The target is a MarR family winged helix-turn-helix transcriptional regulator from Devosiaceae. The site lies along its C-terminal helix, where nonpolar side chains sit among charged ones, and extends onto a neighbouring loop.

Target sequence: MSNSMSALRRLIRANLLFIDHQREINAALMNTFLGVATYCNDPDIKDPLSIKELAKRLDLAPSTVSRHLRYLGHWQRKGVPGMGLVETMRSPHDDRAKHVRLTPEGEALLVRLMRILD

The binder is a 118-residue nanobody (VHH) with the starting sequence: EVQLVESGGGLVQPGGSLRLSCTASGMGFRIVAMGWYRQAPGNQRELAATIFRTGELEYADSVKGRFTISRDKNTVYLQMNSLKPEDTAVYYCHLVIRRYGRPLEQYWGQGTQVTVSS

The two are predicted to dock like this:
């Protein structure tokens, strides 16, 4: 039995989990979700990561990440629902700073991803 | 400190029923998911059932229609009906929590033996 083939199968299963939420999801959008899950819940950070800093870590333009957060959030655009996996909020310490966290639905997706990839 | 207290296992004849319970104790966290994994001798630990904070339920195919997971506050229950010899395993309570500003954390119970034998 090959452990390298098991890793590839786990990756396929993880991708299918995302595709179930949005049929035409792309890798950059998936990475934005993973970036929120990874970097925006870090217990060592006193302030949540800003959208600009998240974009830097993902090697994406801030405008691209903002668009991704709409697709992952409550509304893609006026009248069109998003995936409901993330939410944006203003920082309690700086009214102009926007921060991101997972919704309960996003947390459930993360649990399923951790199960597949472990 | 998070602690899990499991109960309800035992020996039962095929076709019988058992009810497992698991209570999570501790402070400063929100439960994201609770559930049960099981491990038969010589096998990998596998999911049996999960209940998410969203209310969504998830079952392994092998137990659908026979097992029912439910939750009351910090206690999760697994009602196991129409038990079969292949359900014989150690059942582990599984807890996923979120603490403010931290990644999701996983915790496991010590395990409860369920034996289905004529």
């Amino acid at each position: 039995m090959s452990n390298s083939m098991s890793a590839l199968r786990r990756l396929i299963r993880a991708n299918l989990l995302f595709i179930d939420h949005q049929r035409e999801i792309n890798a950059a959008l998936m990475n934005t979700f993973l970036g929120v899950a990874t970097y925006c819940n870090d217990p060592d950070i006193k302030d949540p990561l800003s959208i600009k800093e998240l974009a830097k870590r993902l090697d994406l333009a801030p405008s691209t990440v903002s668009r991704h957060l709409r697709y992952l959030g409550h509304w893609q655009r006026k009248g069109v629902p998003g995936m409901g996996l993330v939410e944006t909020m203003r920082s309690p310490h700086d009214d102009r700073a926007k921060h991101v966290r997972l919704t309960p639905e996003g947390e459930a997706l993360l649990v399923r991803l951790m199960r597949i990839l472990d | 400190e998070v602690q899990l207290v499991e109960s309800g296992g035992g020996l039962v004849q095929p076709g019988g029923s058992l009810r497992l319970s698991c209570t999570a104790s501790g402070m400063g966290f929100r439960i994201v998911a609770m559930g049960w994994y099981r491990q038969a001798p010589g096998n990998q630990r596998e999911l049996a059932a999960t209940i998410f904070r969203t209310g969504e339920l998830e079952y392994a195919d092998s137990v659908k229609g026979r097992f029912t997971i439910s939750r009351d506050k910090n206690t999760v229950y697994l009602q196991m009906n129409s038990l079969k010899p292949e359900d014989t395993a150690v059942y582990y309570c599984h807890l996923v929590i979120r603490r403010y500003g931290r990644p999701l954390e996983q915790y496991w119970g010590q395990g409860t033996q369920v034996t289905v034998s004529s």

All structures and binding outcomes described here come from computation, and none has been measured. Residues are numbered sequentially along each chain, not by an antibody scheme.

In the starting design, the binder's Phe52 and Val96 cover target Val111. Binder Arg30, Arg53 and Arg98 form salt bridges with target Glu107, while binder Glu56 and Glu58 face the target's basic pair, Arg112 and Arg115. Each candidate is made from and compared with the baseline, the best design up to that point.

Predicted affinity after F52P/R98M stands far below that of the baseline. In CDR2, Phe52 lies against target Ala108, Val111 and Arg112. In CDR3, Arg98 pairs with target Glu107 and hydrogen-bonds to target Asn41 and the Leu102 backbone. Proline removes the aromatic surface and may distort the strand, and methionine lacks the charge. The candidate cannot be placed reliably on the target, and either substitution could be responsible.

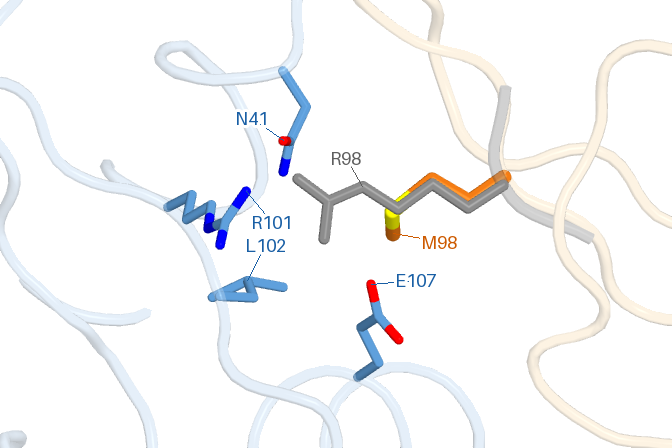
R98M overlaid on the earlier design's pose, with the old side chain in gray, the new one in orange and target Asn41, Arg101, Leu102 and Glu107 in blue. Throughout, dashed lines are the polar contacts of just the one model drawn; some don't hold up in repeat predictions, and the text doesn't count them.

Against the target, V32H/R98K is predicted to make a much worse binder. Val32 in CDR1 rests on target Glu107, where a larger, polar histidine may fit poorly. Lysine keeps the charge of binder Arg98 but lacks the branched guanidinium group that can reach several partners at once. No dependable binding mode emerges to distinguish these explanations.

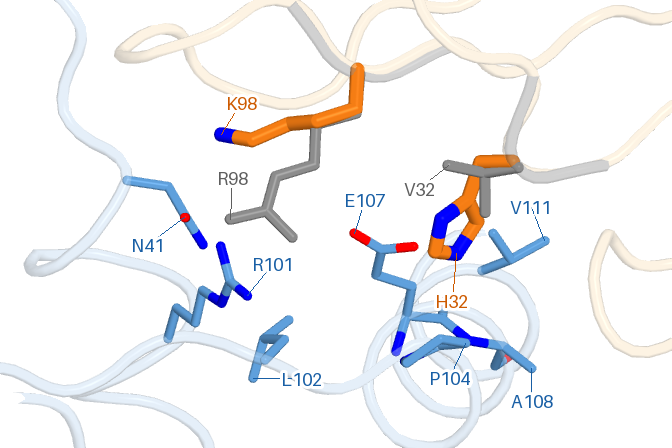
V32H/R98K overlaid on the earlier design's pose, near target Asn41, Leu102, Glu107 and Val111.

When E58W/P103T is applied, binding is expected to weaken sharply. Glu58 in CDR2 forms salt bridges with target Arg112 and Arg115, which tryptophan cannot do. Pro103 in CDR3 sits against target Pro43, and threonine would relax the backbone constraint that proline imposes. The candidate's position on the target is uncertain, so both remain possible causes.

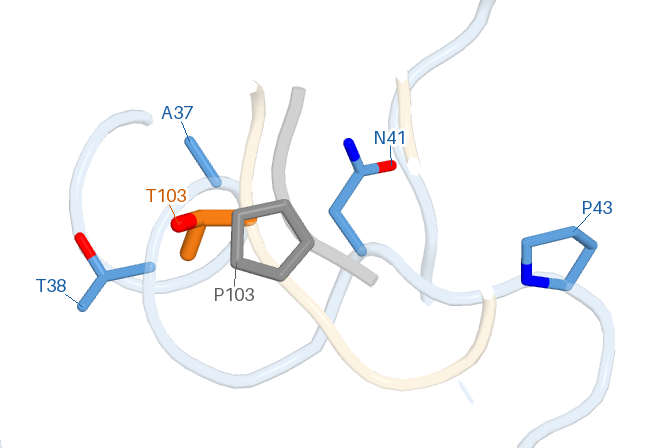
P103T with target Ala37, Thr38, Asn41 and Pro43.

The G101L/L104W candidate's computed affinity decreases. In the baseline CDR3, Gly101 only grazes target Asn41, Asn41's neighbour Asp42, and Pro43, while Leu104 makes a nonpolar contact with target Leu110. Both substitutions add bulk, and losing glycine also restricts the loop. Crowding is plausible, but there is no reliable complex in which to check it.

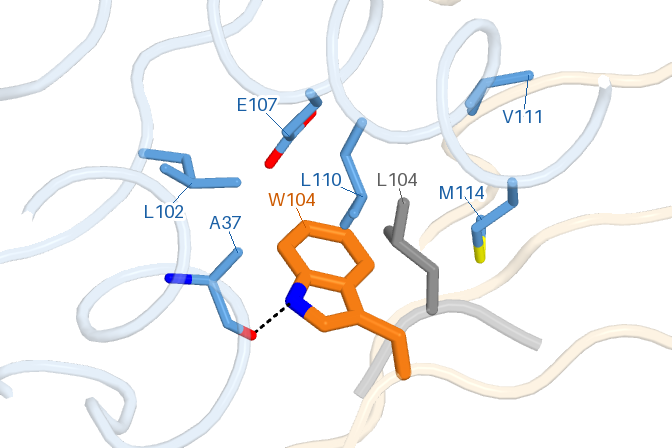
L104W with target Ala37, Leu102, Glu107, Leu110, Val111 and Met114.

Modelled affinity after T54S stands above that of the baseline. This CDR2 residue touches target Pro104 and Glu105 at the start of the helix, whether it is threonine or serine. The substitution removes a methyl group and keeps the hydroxyl, and the unchanged contacts do not explain the gain. T54S is carried forward.

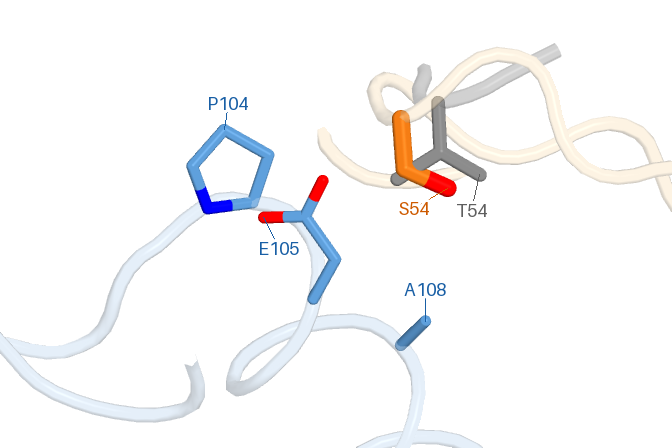
T54S with target Pro104, Glu105 and Ala108.

F52E/V96M makes for a far worse predicted binder. Glutamate would put a charge where the ring of binder Phe52 covers target Ala108 and Val111, probably a poor exchange even with target Arg112 nearby. Val96 in CDR3 now only brushes target Val111, and methionine needs more room. The candidate finds no well-defined placement, and the effects cannot be separated.

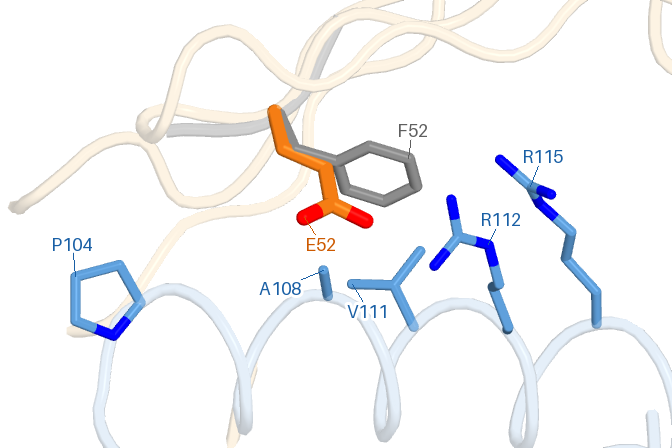
F52E overlaid on the earlier design's pose, near target Ala108, Val111, Arg112 and Arg115.

With Y100P/L104Y, binding is expected to strengthen. Binder Leu104 touches target Leu110 and Met114, whereas tyrosine lies against target Ala37, Leu102, Glu107 and Leu110 and hydrogen-bonds to Glu107. Earlier in CDR3, Tyr100 contacts target Asp44 and Ile45 and bonds to the Lys46 backbone, whereas proline merely skims target Asp42. Elsewhere, binder Ala33 gains packing against target Val111 and binder Tyr37 against target Arg115, while binder Thr50 loses its bond to that arginine. The contacts suggest that Tyr104 supplies the gain, although proline could help by stiffening the loop. Both substitutions enter the baseline.

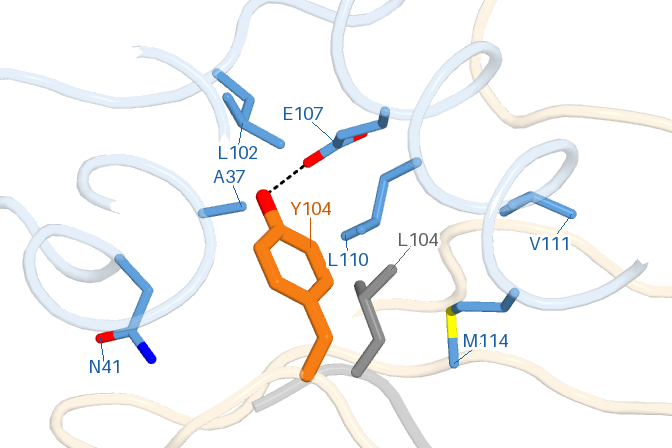
L104Y with target Ala37, Leu102, Glu107, Leu110 and Met114.

The G101R/Y104H candidate's predicted affinity falls steeply. Histidine at binder position 104 touches target Leu110 and Met114 but gives up Ala37, Leu102 and Glu107, including the hydrogen bond. Binder Arg101 bonds through its backbone to target Asp42, where glycine made only glancing contact with the loop, and binder Arg30 gains contact with target Pro43. These additions apparently do not make up for the tyrosine, though the new arginine may carry a cost of its own.

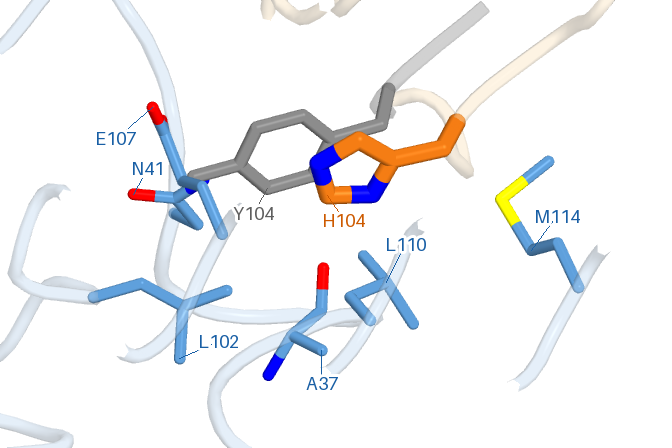
Y104H with target Ala37, Leu102, Glu107, Leu110 and Met114.

Computed affinity after E58Y stands far below that of the baseline. Neutral tyrosine cannot replace the salt bridges from binder Glu58 to target Arg112 and Arg115, and the candidate has no trustworthy bound structure. This lone substitution ties the loss to position 58. Together with the earlier tryptophan candidate, it suggests that an aromatic ring is a poor stand-in for a compact acid beside these arginines.

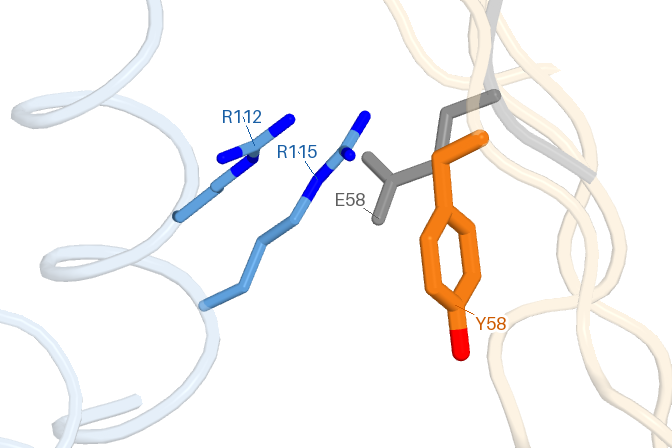
E58Y with target Arg112 and Arg115.

Against the target, F52Y/L57I makes for a better predicted binder. Binder Tyr52 keeps the ring's contacts with target Ala108, Val111 and Arg112 and adds a hydrogen bond to target Arg115. Position 57, also in CDR2, has no persistent contact with the target as either leucine or isoleucine. The added hydroxyl is the likelier cause, but an indirect effect of Ile57 is not excluded. Both are carried forward.

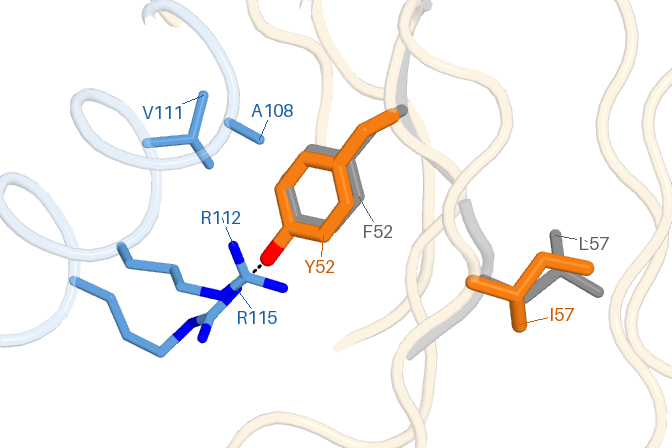
F52Y/L57I with target Ala108, Val111, Arg112 and Arg115.

When Y52V/R98D is applied, binding is expected to weaken greatly. Valine is probably too short to cover the helix as binder Tyr52 does, and it has no hydroxyl for target Arg115. Binder Arg98, which in this baseline bonds to the backbone of target Cys40, becomes a short acid near an already acidic part of the target. Either change could matter, and the candidate's binding mode is unresolved.

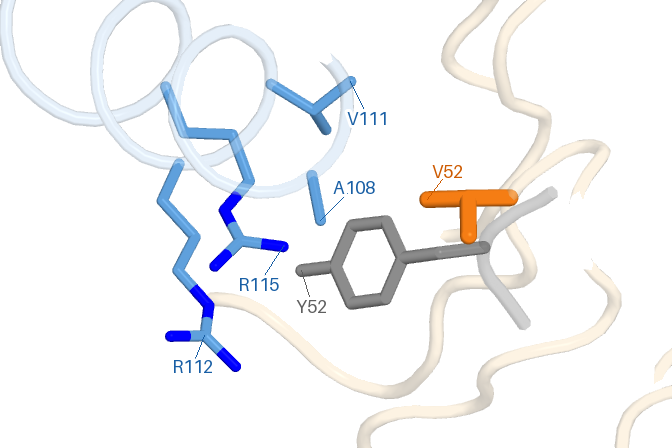
Y52V with target Ala108, Val111, Arg112 and Arg115.

The G101E candidate's modelled affinity is roughly maintained. Binder Gly101 lightly touches target Asn41, Asp42 and Ile45, and glutamate settles against Ile45 without forming a salt bridge. This peripheral position seems able to accept a side chain without profiting from it. The baseline keeps glycine.

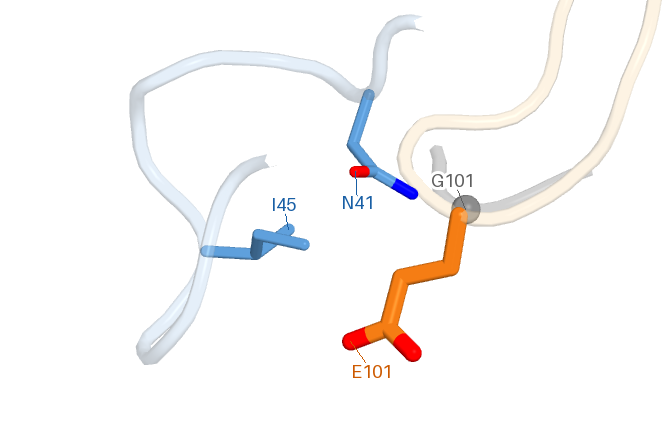
G101E with target Asn41 and Ile45.

Predicted affinity after Y52F/Y104F stands far below that of the baseline. The only chemical change is the removal of each tyrosine's hydroxyl. Binder Phe52 keeps its packing but loses the bond to target Arg115. Binder Phe104 loses the bond to target Glu107 and trades contact with target Leu102 for Val111. The salt bridge from binder Arg30 to target Asp42 also disappears, as does the packing of binder Ala33 and Tyr37 against the helix. At least one hydroxyl therefore appears important, perhaps partly because it holds the surrounding interface in register.

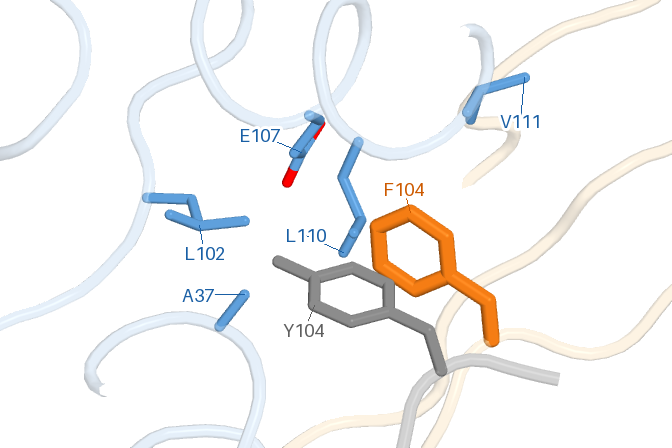
Y104F with target Ala37, Leu102, Glu107, Leu110 and Val111.

S54N/P100Y is predicted to leave the binder essentially unchanged in affinity. Asparagine at binder position 54 touches target Pro104 just as serine does. The restored binder Tyr100 lies against target Pro43, where proline had only marginal contact with that loop. Unless the effects cancel, both exchanges are tolerated, which supports Tyr104 as the source of the earlier Y100P/L104Y gain. Neither substitution is kept.

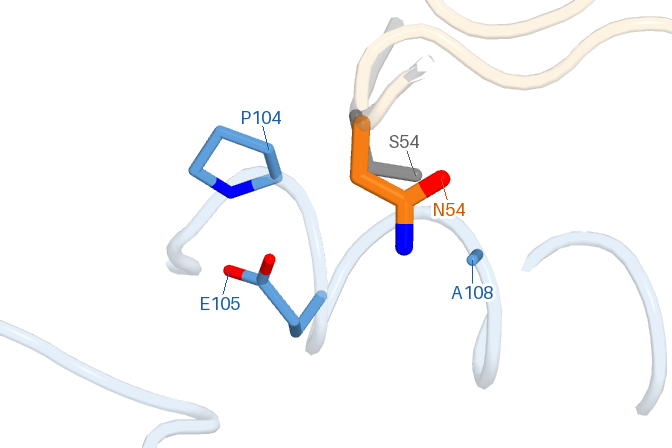
S54N with target Pro104, Glu105 and Ala108.

With S54Y/Y104W, binding is expected to weaken severely. Tyrosine puts a large ring where the small binder Ser54 meets target Pro104. Tryptophan is wider than binder Tyr104, which fits against target Leu102 and Leu110, and lacks the hydroxyl that reaches target Glu107. Excess bulk at either position is a reasonable inference, although no credible arrangement of the complex is obtained.

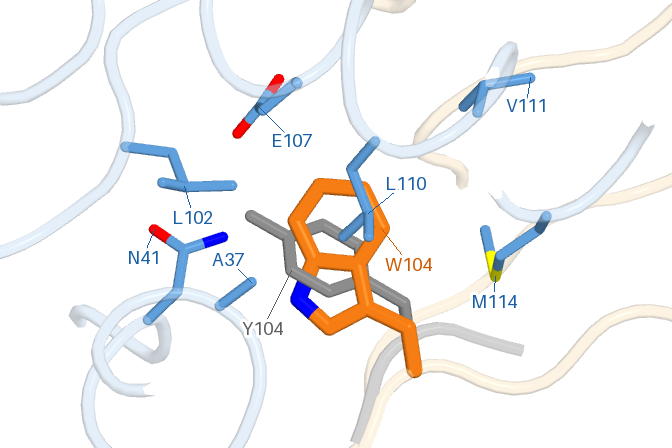
Y104W with target Ala37, Leu102, Glu107, Leu110 and Met114.

The Q106H candidate's computed affinity decreases. Gln106 in CDR3 lies against target Met114 and hydrogen-bonds to target Asp118, whereas histidine holds no lasting contact. Binder Arg30 also loses its salt bridge to target Asp42, binder Ala33 its contact with target Val111, and binder Tyr37 its bond to target Arg115. New contacts from binder Glu58, Arg98 and Gly101, to target Arg112, Asn41 and Asp42 respectively, do not compensate. The flexible amide probably reaches the target's C-terminus better than a ring can.

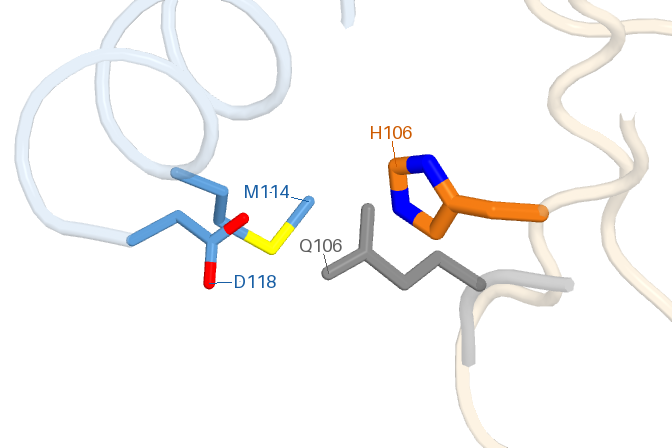
Q106H with target Met114 and Asp118.

Against the target, V32I/R53W makes for a worse predicted binder. Binder Ile32 touches target Glu107 as valine does. Arg53 in CDR2 rests on target Pro104 and pairs with target Glu107, but tryptophan engages neither consistently. Binder Arg98 and Tyr104 gain bonds to target Asn41, and Tyr104 reaches target Met114, while binder Arg30, Ala33 and Leu47 lose their contacts with target Asp42, Val111 and Arg115, respectively. Loss of the Arg53 salt bridge is the more evident explanation, though the larger isoleucine may contribute.

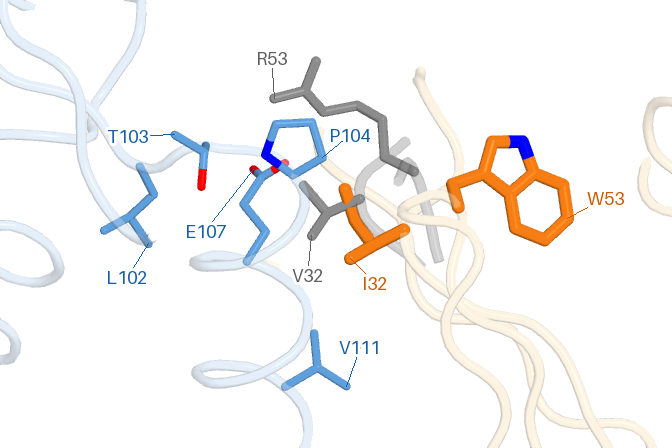
V32I/R53W with target Leu102, Thr103, Pro104, Glu107 and Val111.

The best design overall carries F52Y/T54S/L57I/Y100P/L104Y. It is predicted to bind far better than the starting nanobody, and its interface is modelled with confidence.

Final sequence: EVQLVESGGGLVQPGGSLRLSCTASGMGFRIVAMGWYRQAPGNQRELAATIYRSGEIEYADSVKGRFTISRDKNTVYLQMNSLKPEDTAVYYCHLVIRRPGRPYEQYWGQGTQVTVSS

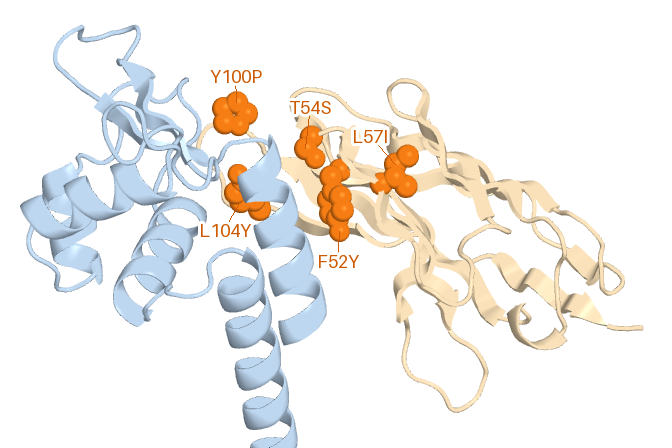
The whole final complex, with the target in pale blue, the binder in pale orange and the side chains that differ from the start as orange spheres.

The predictions favor a binder that covers the nonpolar face of the target's C-terminal helix while bonding to the charged residues around it. Tyrosines at binder positions 52 and 104 do both. The first covers target Ala108 and Val111 and bonds to Arg115, and the second lies against target Leu102 and Leu110 and bonds to Glu107. Around them, the favored design matches charges, with binder Arg30 and Arg53 facing target Glu107, and binder Glu56 and Glu58 facing the patch formed by target Arg112 and Arg115. Among these charged binder residues, only Glu58 is tested alone. The predictions also favor glutamine at binder position 106 and serine over threonine at 54, and every candidate that replaces Arg98 fares much worse, though always alongside another substitution.

Binder positions 100 and 101 appear to allow some variation. The changes to avoid, on these predictions, are an aromatic residue in place of Glu58, histidine in place of Gln106, and removal of both tyrosine hydroxyls. Paired substitutions also argue, less directly, against losing the ring at 52, placing bulky aromatics at 53 or 54, and using histidine or tryptophan at 104.